Shaping a minibinder against an enoyl-CoA hydratase/isomerase family protein

The starting design is a 75-residue minibinder that lays one strand alongside a strand of its target, an enoyl-CoA hydratase/isomerase family protein from Actinomycetota. Every structure and outcome here comes from computation, with nothing measured in the lab.

Target: MLLATINRPERKNAVDQATIDELAHALKQAEERSTRVVILTGAENTFCSGADLSGVREAQFTEALHKLLTQLATSPCVTIAAIDGHALGAGAQLAISCDLRVATERAVVGVPAARLGLVVNHWTVERLTLSACASSSIVA

Starting binder: HVRLRVVLPSGRTFIIESDRPLTPAMVETFRLILERLKERYGSGLRVEAEMEYESDEGRELADALRAAIRDVLNN

The two are predicted to dock like this:
């Protein structure tokens, strides 16, 4: 079991290029060690507030982010997003790319309508999930 | 799709969900998460489960998950 923590609480755990590279490396190491489970979380009551583009290489950042999202979704490890607080923008993409999400009821996972599977399946599949259970945090 | 609502004795809740087809590894992972919550928060956990599946294999894994939930809660 590997626990990977985004620890930039002063930036509400926004991910920059260095953070993406560190997460990709940690996941690769977990895979090489035949780790069964990888948990991704954020420090101090936020999962990940999005992308930190204060570094200027937006195209490189986007490519690295998409590669990490794919790695999370296709990993032989079971990937878990442990969410207490907000998962927004790139943070929502990270959470959705994991196999499982473990969340408090106050967790909020939000992308702007960009995830049709989650948003339309949000209203179709997730509405089925939510309407059968007590109301809880869901992506908008 | 699987969604578990775990209610702690305090009334606090956790949501555990997946939008992917179940696998044996995921069933075992759900079990480990529930065992850890029971270990941390004590007996008296309740689990409300919703499961959707489209195949006989999915149904068998959903049944295995239900059995795992009952096993954790009863031990």
């Amino acid at each position: 079991m590997l626990l990977a923590t985004i620890n930039r609480p002063e930036r509400k755990n926004a991910v920059d290029q260095a953070t993406i590279d560190e997460l990709a490396h940690a996941l690769k190491q977990a895979e090489e060690r035949s780790t069964r489970v990888v948990i991704l979380t954020g420090a101090e009551n936020t999962f990940c507030s999005g992308a930190d583009l204060s570094g200027v290489r937006e195209a490189q950042f986007t490519e690295a982010l998409h590669k990490l999202l794919t790695q999370l979704a296709t990993s032989p490890c079971v990937t878990i997003a442990a969410i207490d607080g907000h998962a927004l923008g790139a943070g929502a993409q990270l959470a959705i790319s994991c196999d499982l999400r473990v969340a408090t009821e106050r967790a909020v996972v939000g992308v702007p309508a960009a995830r049709l599977g989650l948003v339309v399946n949000h209203w179709t599949v997730e509405r089925l999930t939510l309407s059968a259970c007590a109301s809880s945090s869901i992506v908008a | 799709h699987v969604r578990l609502r775990v209610v702690l004795p305090s009334g606090r809740t956790f949501i555990i969900e997946s939008d992917r087809p179940l696998t044996p590894a995921m069933v075992e992972t759900f079990r480990l998460i529930l065992e850890r919550l029971k270990e941390r928060y004590g007996s008296g956990l309740r689990v409300e489960a919703e499961m959707e599946y489209e195949s006989d294999e999915g149904r068998e894994l959903a049944d295995a998950l239900r059995a795992a939930i009952r096993d954790v809660l009863n031990n």

On the binder's second strand, Ile15 and Glu17 make backbone hydrogen bonds with target Ala103 and Arg101. Salt bridges join binder Glu17 and Asp19 to target Arg101, binder Arg20 to target Asp99, and binder Arg5 to target Glu105. From the binder's first helix, Thr29 rests on target Val78, Ile80 and Leu100, and Phe30 also meets Leu100.

A script chooses the substitutions. Each candidate is built on and compared with the reference, the best design so far. Substitutions always refer to the binder.

1. After H1V, F14Y and I15H, predicted affinity is much lower. The candidate has no reliable pose, so its contacts cannot be read. In the reference, binder His1 has no lasting contact, Phe14 lies against target Thr104, and Ile15 pairs with target Ala103. Histidine has the same backbone groups as isoleucine but favors strands less, which might unsettle that pairing.

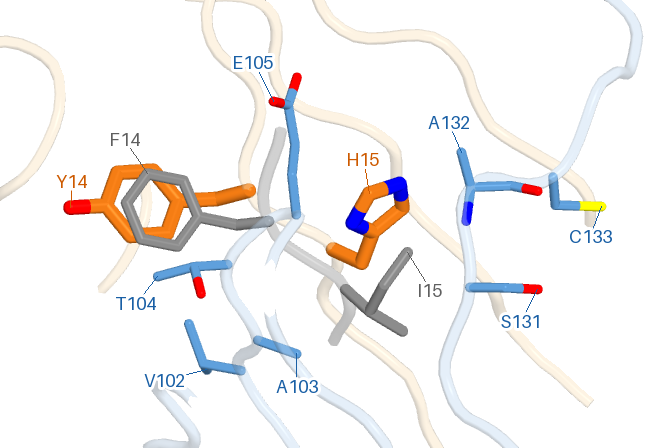
I15H and F14Y near target Val102, Ala103, Thr104 and Glu105, with old side chains in gray, new ones in orange and target residues in blue. Only one of the repeated predictions is pictured each time, with dashes for its possible hydrogen bonds; a bond that most other predictions lack is treated as absent in the text.

2. The complex bearing I16V and E17D is likely far looser than the reference, and its pose is uncertain. Both substitutions shorten a side chain on the pairing strand, where binder Ile16 touches target Val102 and Glu17 engages target Arg101. Reduced reach could matter at either position, and aspartate is also a poor strand former.

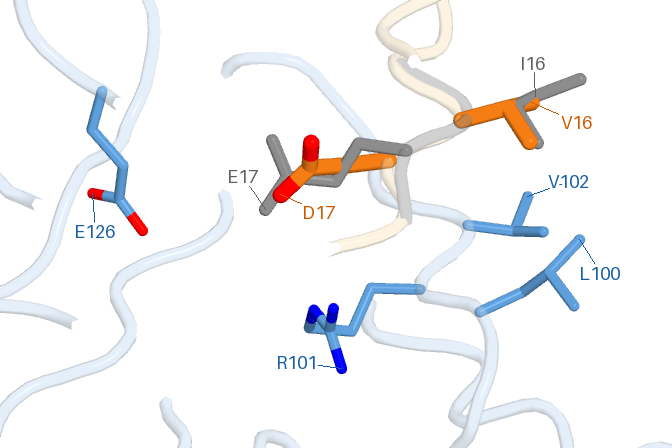
E17D and I16V overlaid on the earlier pose, beside target Leu100, Arg101 and Val102.

3. The F14R and M26P changes seem to hurt badly, leaving no dependable model of the complex. Arginine replaces the ring that lies on target Thr104. Binder Met26 only grazes target Val78 and Leu100, but proline cannot donate a backbone hydrogen bond and could distort the first helix.

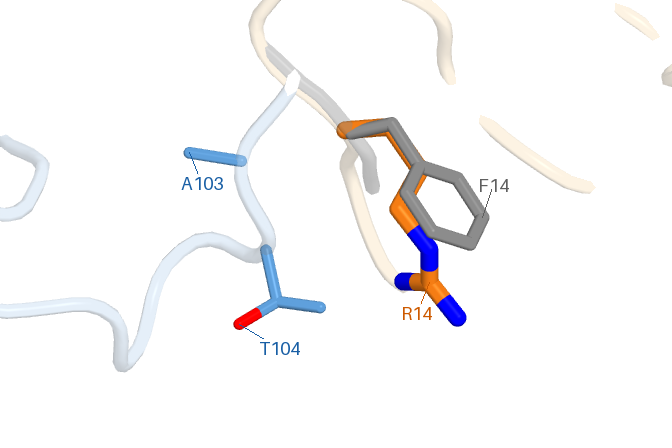
F14R overlaid on the earlier pose, near target Ala103 and Thr104.

4. Applied to this binder, R5N and A25G are predicted to be detrimental, and again the placement is unclear. Neutral asparagine cannot reproduce the salt bridge from binder Arg5 to target Glu105. Glycine may loosen the first helix where Ala25 brushes target Val78. The starting design remains the reference.

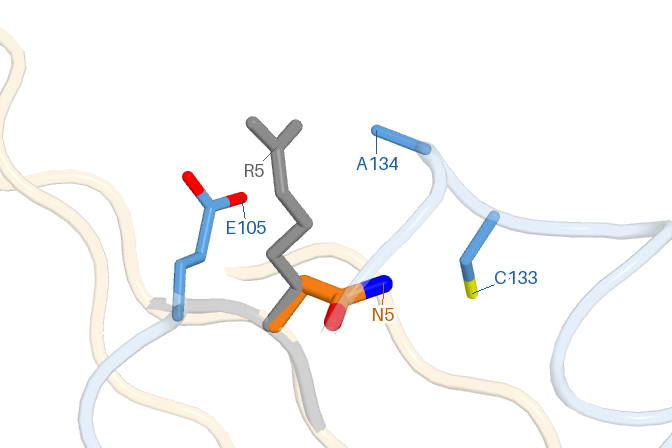
R5N overlaid on the earlier pose, with target Glu105, Cys133 and Ala134.

5. With S18T and R59S, the binder is predicted to bind more tightly, and this becomes the reference. Like serine before it, binder Thr18 hydrogen-bonds to the backbone of target Asp99 and sits against Leu100. Position 59, in the second helix, has no regular contact either way. The pose shifts, and binder Thr13 stops leaning on target Glu105. Threonine's preference for strands may help, but the contacts do not explain the gain.

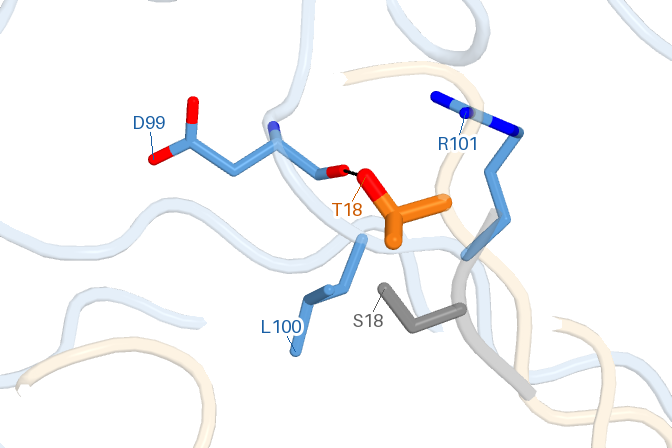
S18T beside target Asp99, Leu100 and Arg101.

6. After E17D and R40E, computed affinity is much lower. Binder Asp17 keeps both the backbone bond and the salt bridge with target Arg101, while position 40 in the first helix stays clear of the target. The binder moves, yet no lost contact accounts for the drop. Preserving a salt bridge evidently does not guarantee a good prediction.

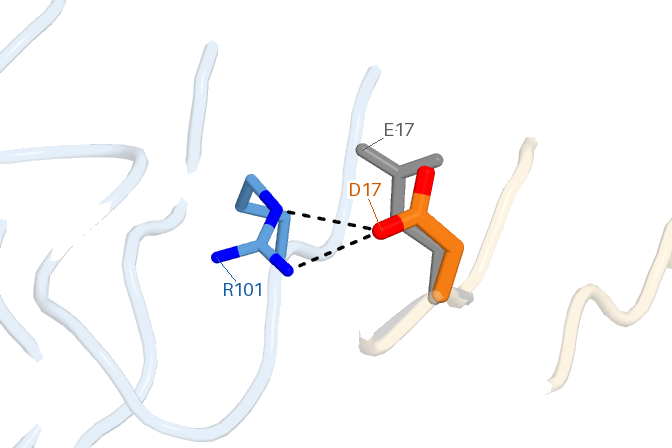
E17D beside target Arg101, with the old binder superposed on the new pose.

7. The complex bearing A25K and I33A is likely much looser, with no trustworthy pose. In the reference, binder Ile33 nestles against target Ile80 and Val102, and alanine would probably leave a gap on this hydrophobic surface. Lysine also puts a long, charged side chain where Ala25 skims target Val78. Either could contribute.

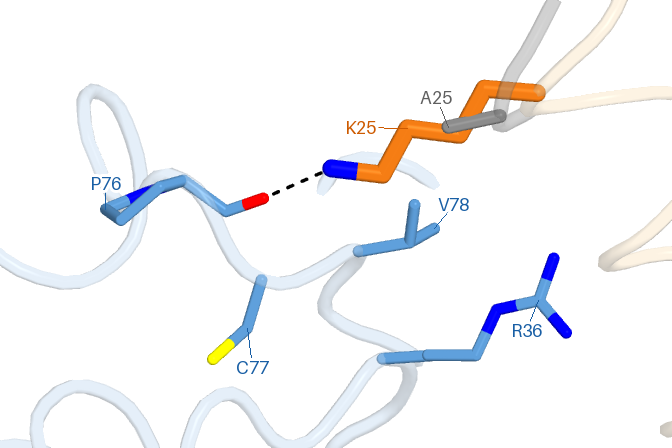
A25K near target Arg36, Pro76, Cys77 and Val78.

8. Together, F14R, L32M and L37F seem to help in the model, and all three are carried forward. Binder Arg14 keeps the contact with target Thr104 and adds Ile138. In the first helix, two positions previously out of contact reach the target: Met32 lies on Met1, and Phe37 lightly touches Val102. As the pose adjusts, binder Glu17 also settles against target Arg101. Broader nonpolar contact is a plausible cause, though no single substitution can be credited. Arginine can clearly be accommodated at 14, which casts suspicion on the proline in candidate 3.

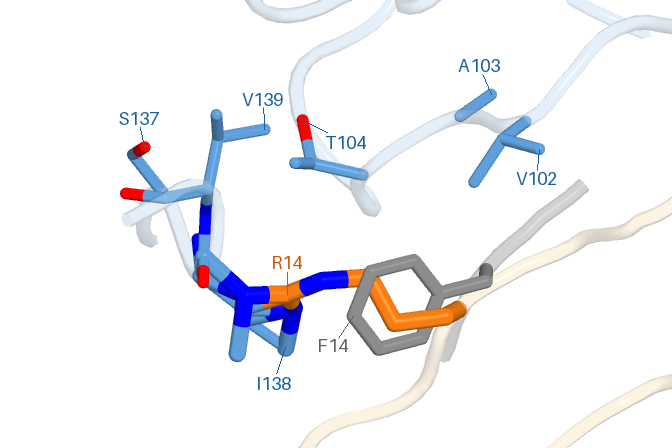
F14R among target Val102, Ala103, Thr104 and Ile138.

9. H1G and D63E are predicted to be beneficial, giving a new reference. Neither the start of the binder's first strand nor position 63 in its second helix holds a contact with the target, before or after. The pose shifts, but any effect appears indirect.

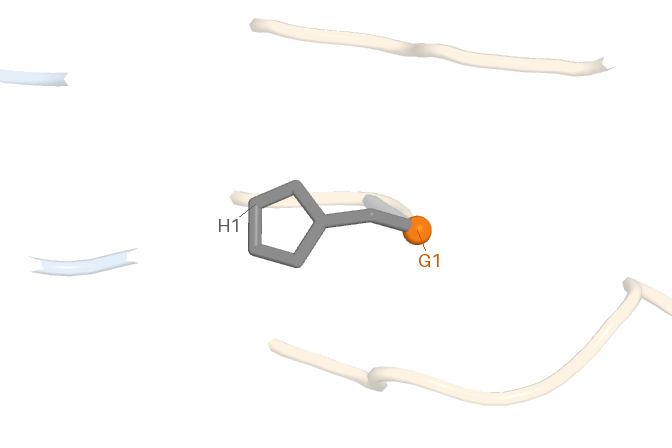
H1G with the old binder superposed on the new pose and no target residue near enough to draw.

10. With R20Y, E28D and F37A, the modelled binder holds the target far less tightly. From its loop, binder Arg20 hydrogen-bonds to the backbone of target Ala73 and Ser97 and forms a salt bridge with Asp99. Tyrosine gives these up for a backbone bond to Ile96 and simple contact with Asp99. Binder Asp28 preserves the salt bridge that Glu28 makes with target Arg36. Target Val102, however, loses both binder Phe37, by now firmly against it, and Ile33. The polar and hydrophobic losses may well add up.

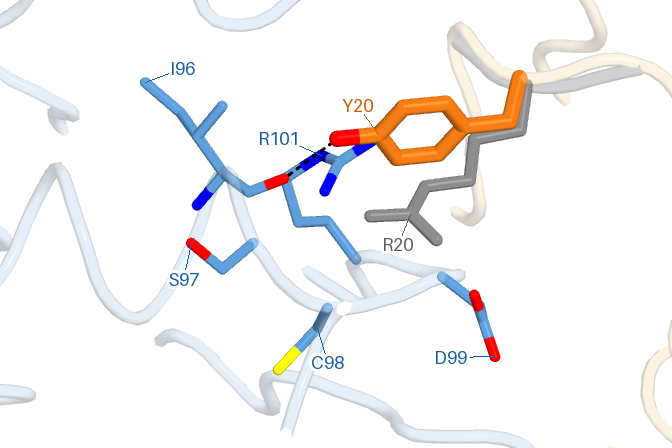
R20Y near target Ile96, Ser97 and Asp99, with the old binder superposed on the new pose.

11. After R12Q, A25V and I33M, predicted affinity is much lower. Binder position 12 still only grazes target Glu105, Val25 makes fuller contact with target Val78, and Met33 retains target Ile80 and Val102. The contacts offer no explanation. Valine's weak helix preference or methionine's flexibility might play a part in the altered pose.

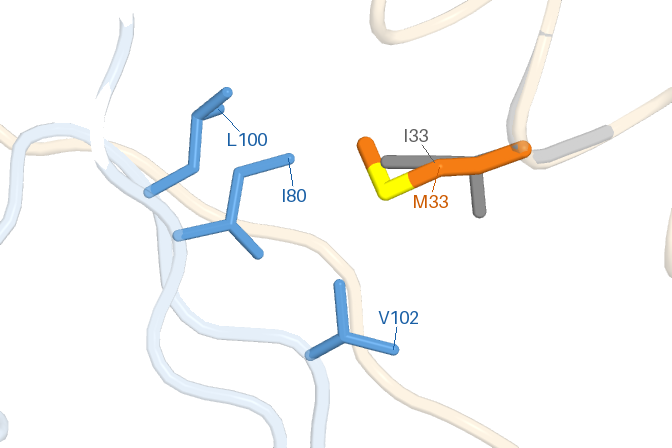
I33M beside target Ile80, Leu100 and Val102, with the old binder superposed on the new pose.

12. The complex bearing E17I and T29M is likely far looser. Binder Ile17 maintains the backbone bond to target Arg101 but loses the salt bridge and side-chain packing. The longer Met29 keeps target Ile80 and Leu100 while trading Val78 for Val37, and binder Ile33 comes off target Val102. Both the lost charge pair and a displaced helix are plausible causes.

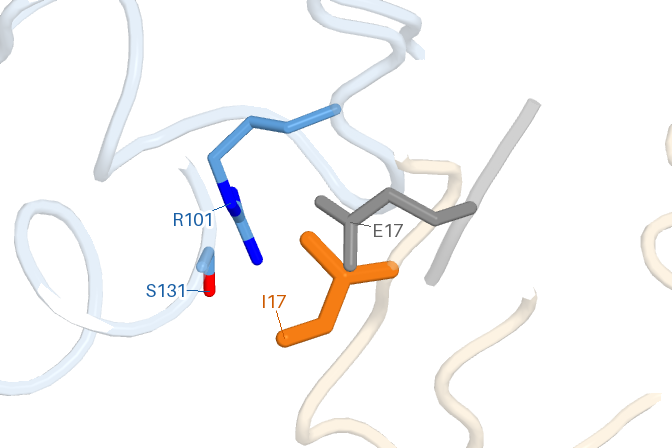
E17I with target Arg101 and Ser131.

13. The R20I and F37L changes seem to hurt predicted binding. Binder Ile20 merely rests against target Asp99, without arginine's hydrogen bonds or salt bridge, and Leu37 no longer reaches target Val102. Binder Asp19 gains contact with target Leu130, and the positive charge near target Arg127 is gone, but apparently neither compensates. As in candidate 10, positions 20 and 37 change together, so their effects cannot be separated.

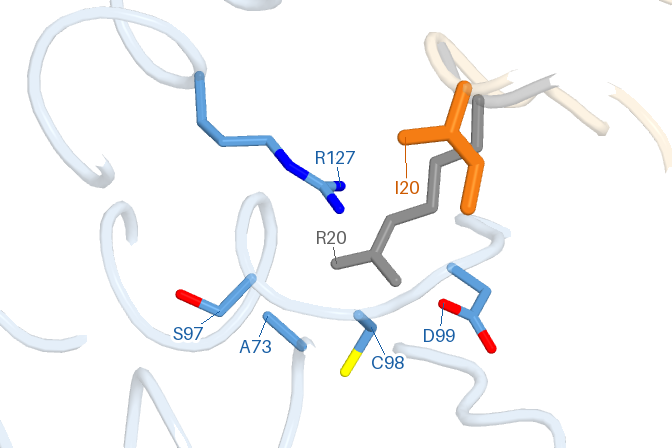
R20I among target Ala73, Ser97, Asp99 and Arg127.

14. R3Y and R14H are predicted to be roughly neutral, so the reference stays. Binder position 3, on the first strand, remains out of contact, and His14 lies on target Thr104 as arginine does. In the shifted pose, binder Arg20 adds a backbone bond to target Ile96 and Met26 settles on target Val78, with no evident benefit. Arginine itself seems dispensable at 14.

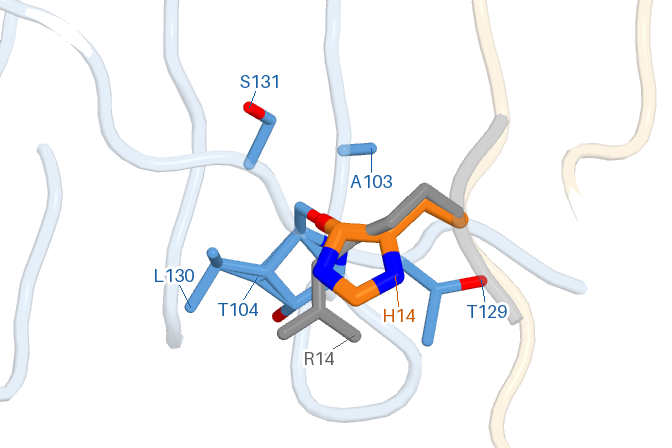
R14H near target Ala103 and Thr104, with the old binder superposed on the new pose.

15. With R12E, R14M and T29A, the binder is expected to bind about as tightly, and the reference is kept. Binder position 12 loses its faint contact with target Glu105, while Met14 covers target Ala103 and Thr104. Ala29 retains target Val78 but not Ile80 or Leu100. Binder Thr13 gains a backbone bond to target Glu105, and this longer strand pairing may offset the thinner helix contact.

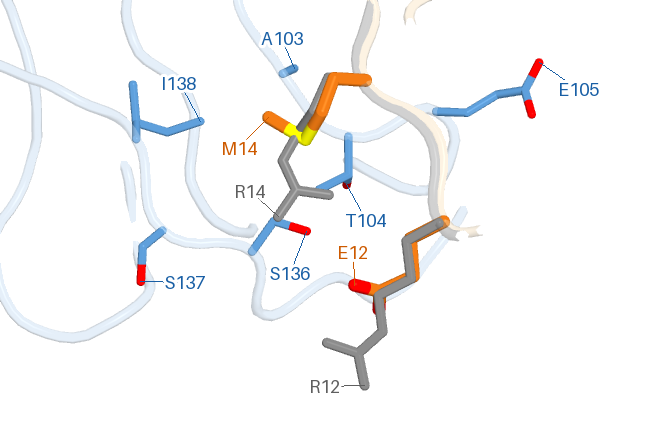
R14M and R12E near target Ala103, Thr104 and Glu105, with the old binder superposed on the new pose.

16. After E17S and D19R, computed affinity is lower. Binder Ser17 keeps only the backbone bond to target Arg101. In the adjoining loop, Asp19 bridges target Arg101 and Arg127, whereas arginine just brushes Arg101 and Leu118. Removing two acids and adding a positive charge probably suits this basic patch poorly.

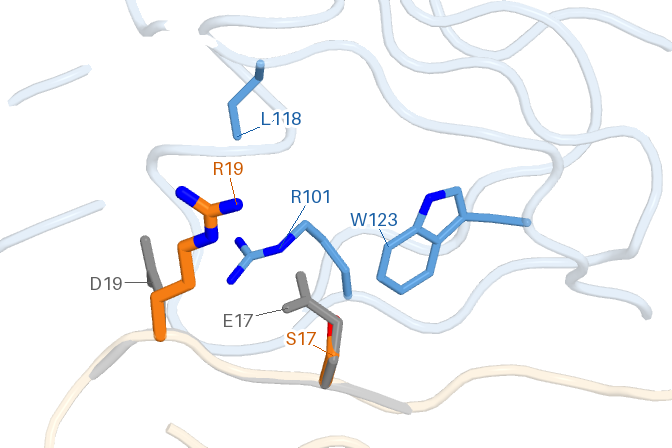
E17S and D19R near target Arg101, Leu118 and Trp123, with the old binder superposed on the new pose.

17. The complex bearing E28L and F37E is likely looser. Binder Leu28 cannot form the salt bridge with target Arg36, and charged Glu37 abandons hydrophobic target Val102. Binder Arg14 also slips off target Thr104. Each new side chain seems mismatched to the partner its predecessor held.

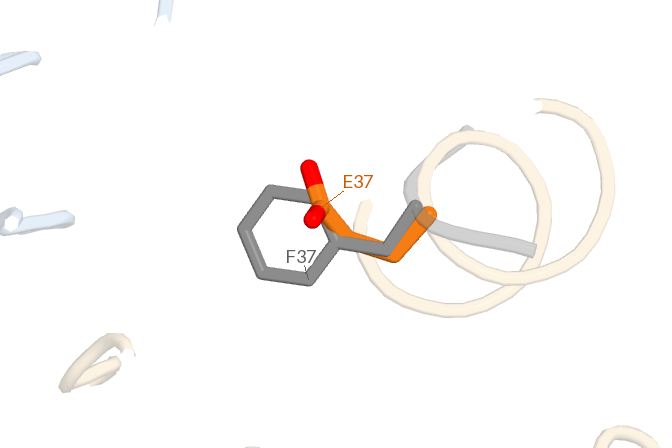
F37E with the old binder superposed on the new pose and no target residue close enough to show.

The best design is candidate 9, which carries H1G, F14R, S18T, L32M, L37F, R59S and D63E. Its interface is modelled with confidence, and it is predicted to bind far better than the start.

Final binder: GVRLRVVLPSGRTRIIETDRPLTPAMVETFRMILERFKERYGSGLRVEAEMEYESDEGSELAEALRAAIRDVLNN

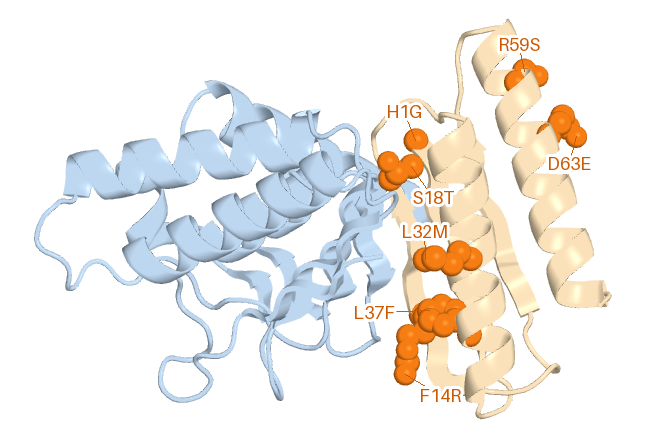
The final complex, with the target in pale blue, the binder in pale orange and side chains that differ from the start as orange spheres.

The predictions favor a binder that pairs a strand with target Arg101 and Ala103 through positions 17 and 15, with threonine at 18 bonding to the backbone of target Asp99. Around that strand they favor complementary charges: binder Glu17 and Asp19 for target Arg101, Asp19 also for Arg127, and binder Arg20 for target Asp99 and nearby backbone. Every candidate that replaces Glu17 fares worse, even with aspartate, though always alongside another substitution.

On the first helix, the favored arrangement puts binder Thr29, Phe30, Ile33 and Phe37 over target Val78, Ile80, Leu100 and Val102. At its edge, binder Met32 and Arg36 meet target Met1, and binder Glu28 pairs with target Arg36. Position 14 is more forgiving, with arginine, histidine and methionine all able to lie on target Thr104, and alanine at 29 is tolerated in one combination.

The predictions discourage removing the charges at 17, 19 and 20, shrinking the hydrophobic side chains at 33 and 37, or putting an acid at 37. Proline and glycine in the first helix also look risky, as does replacing Ala25. Because substitutions always come in groups, these preferences are inferences from combinations.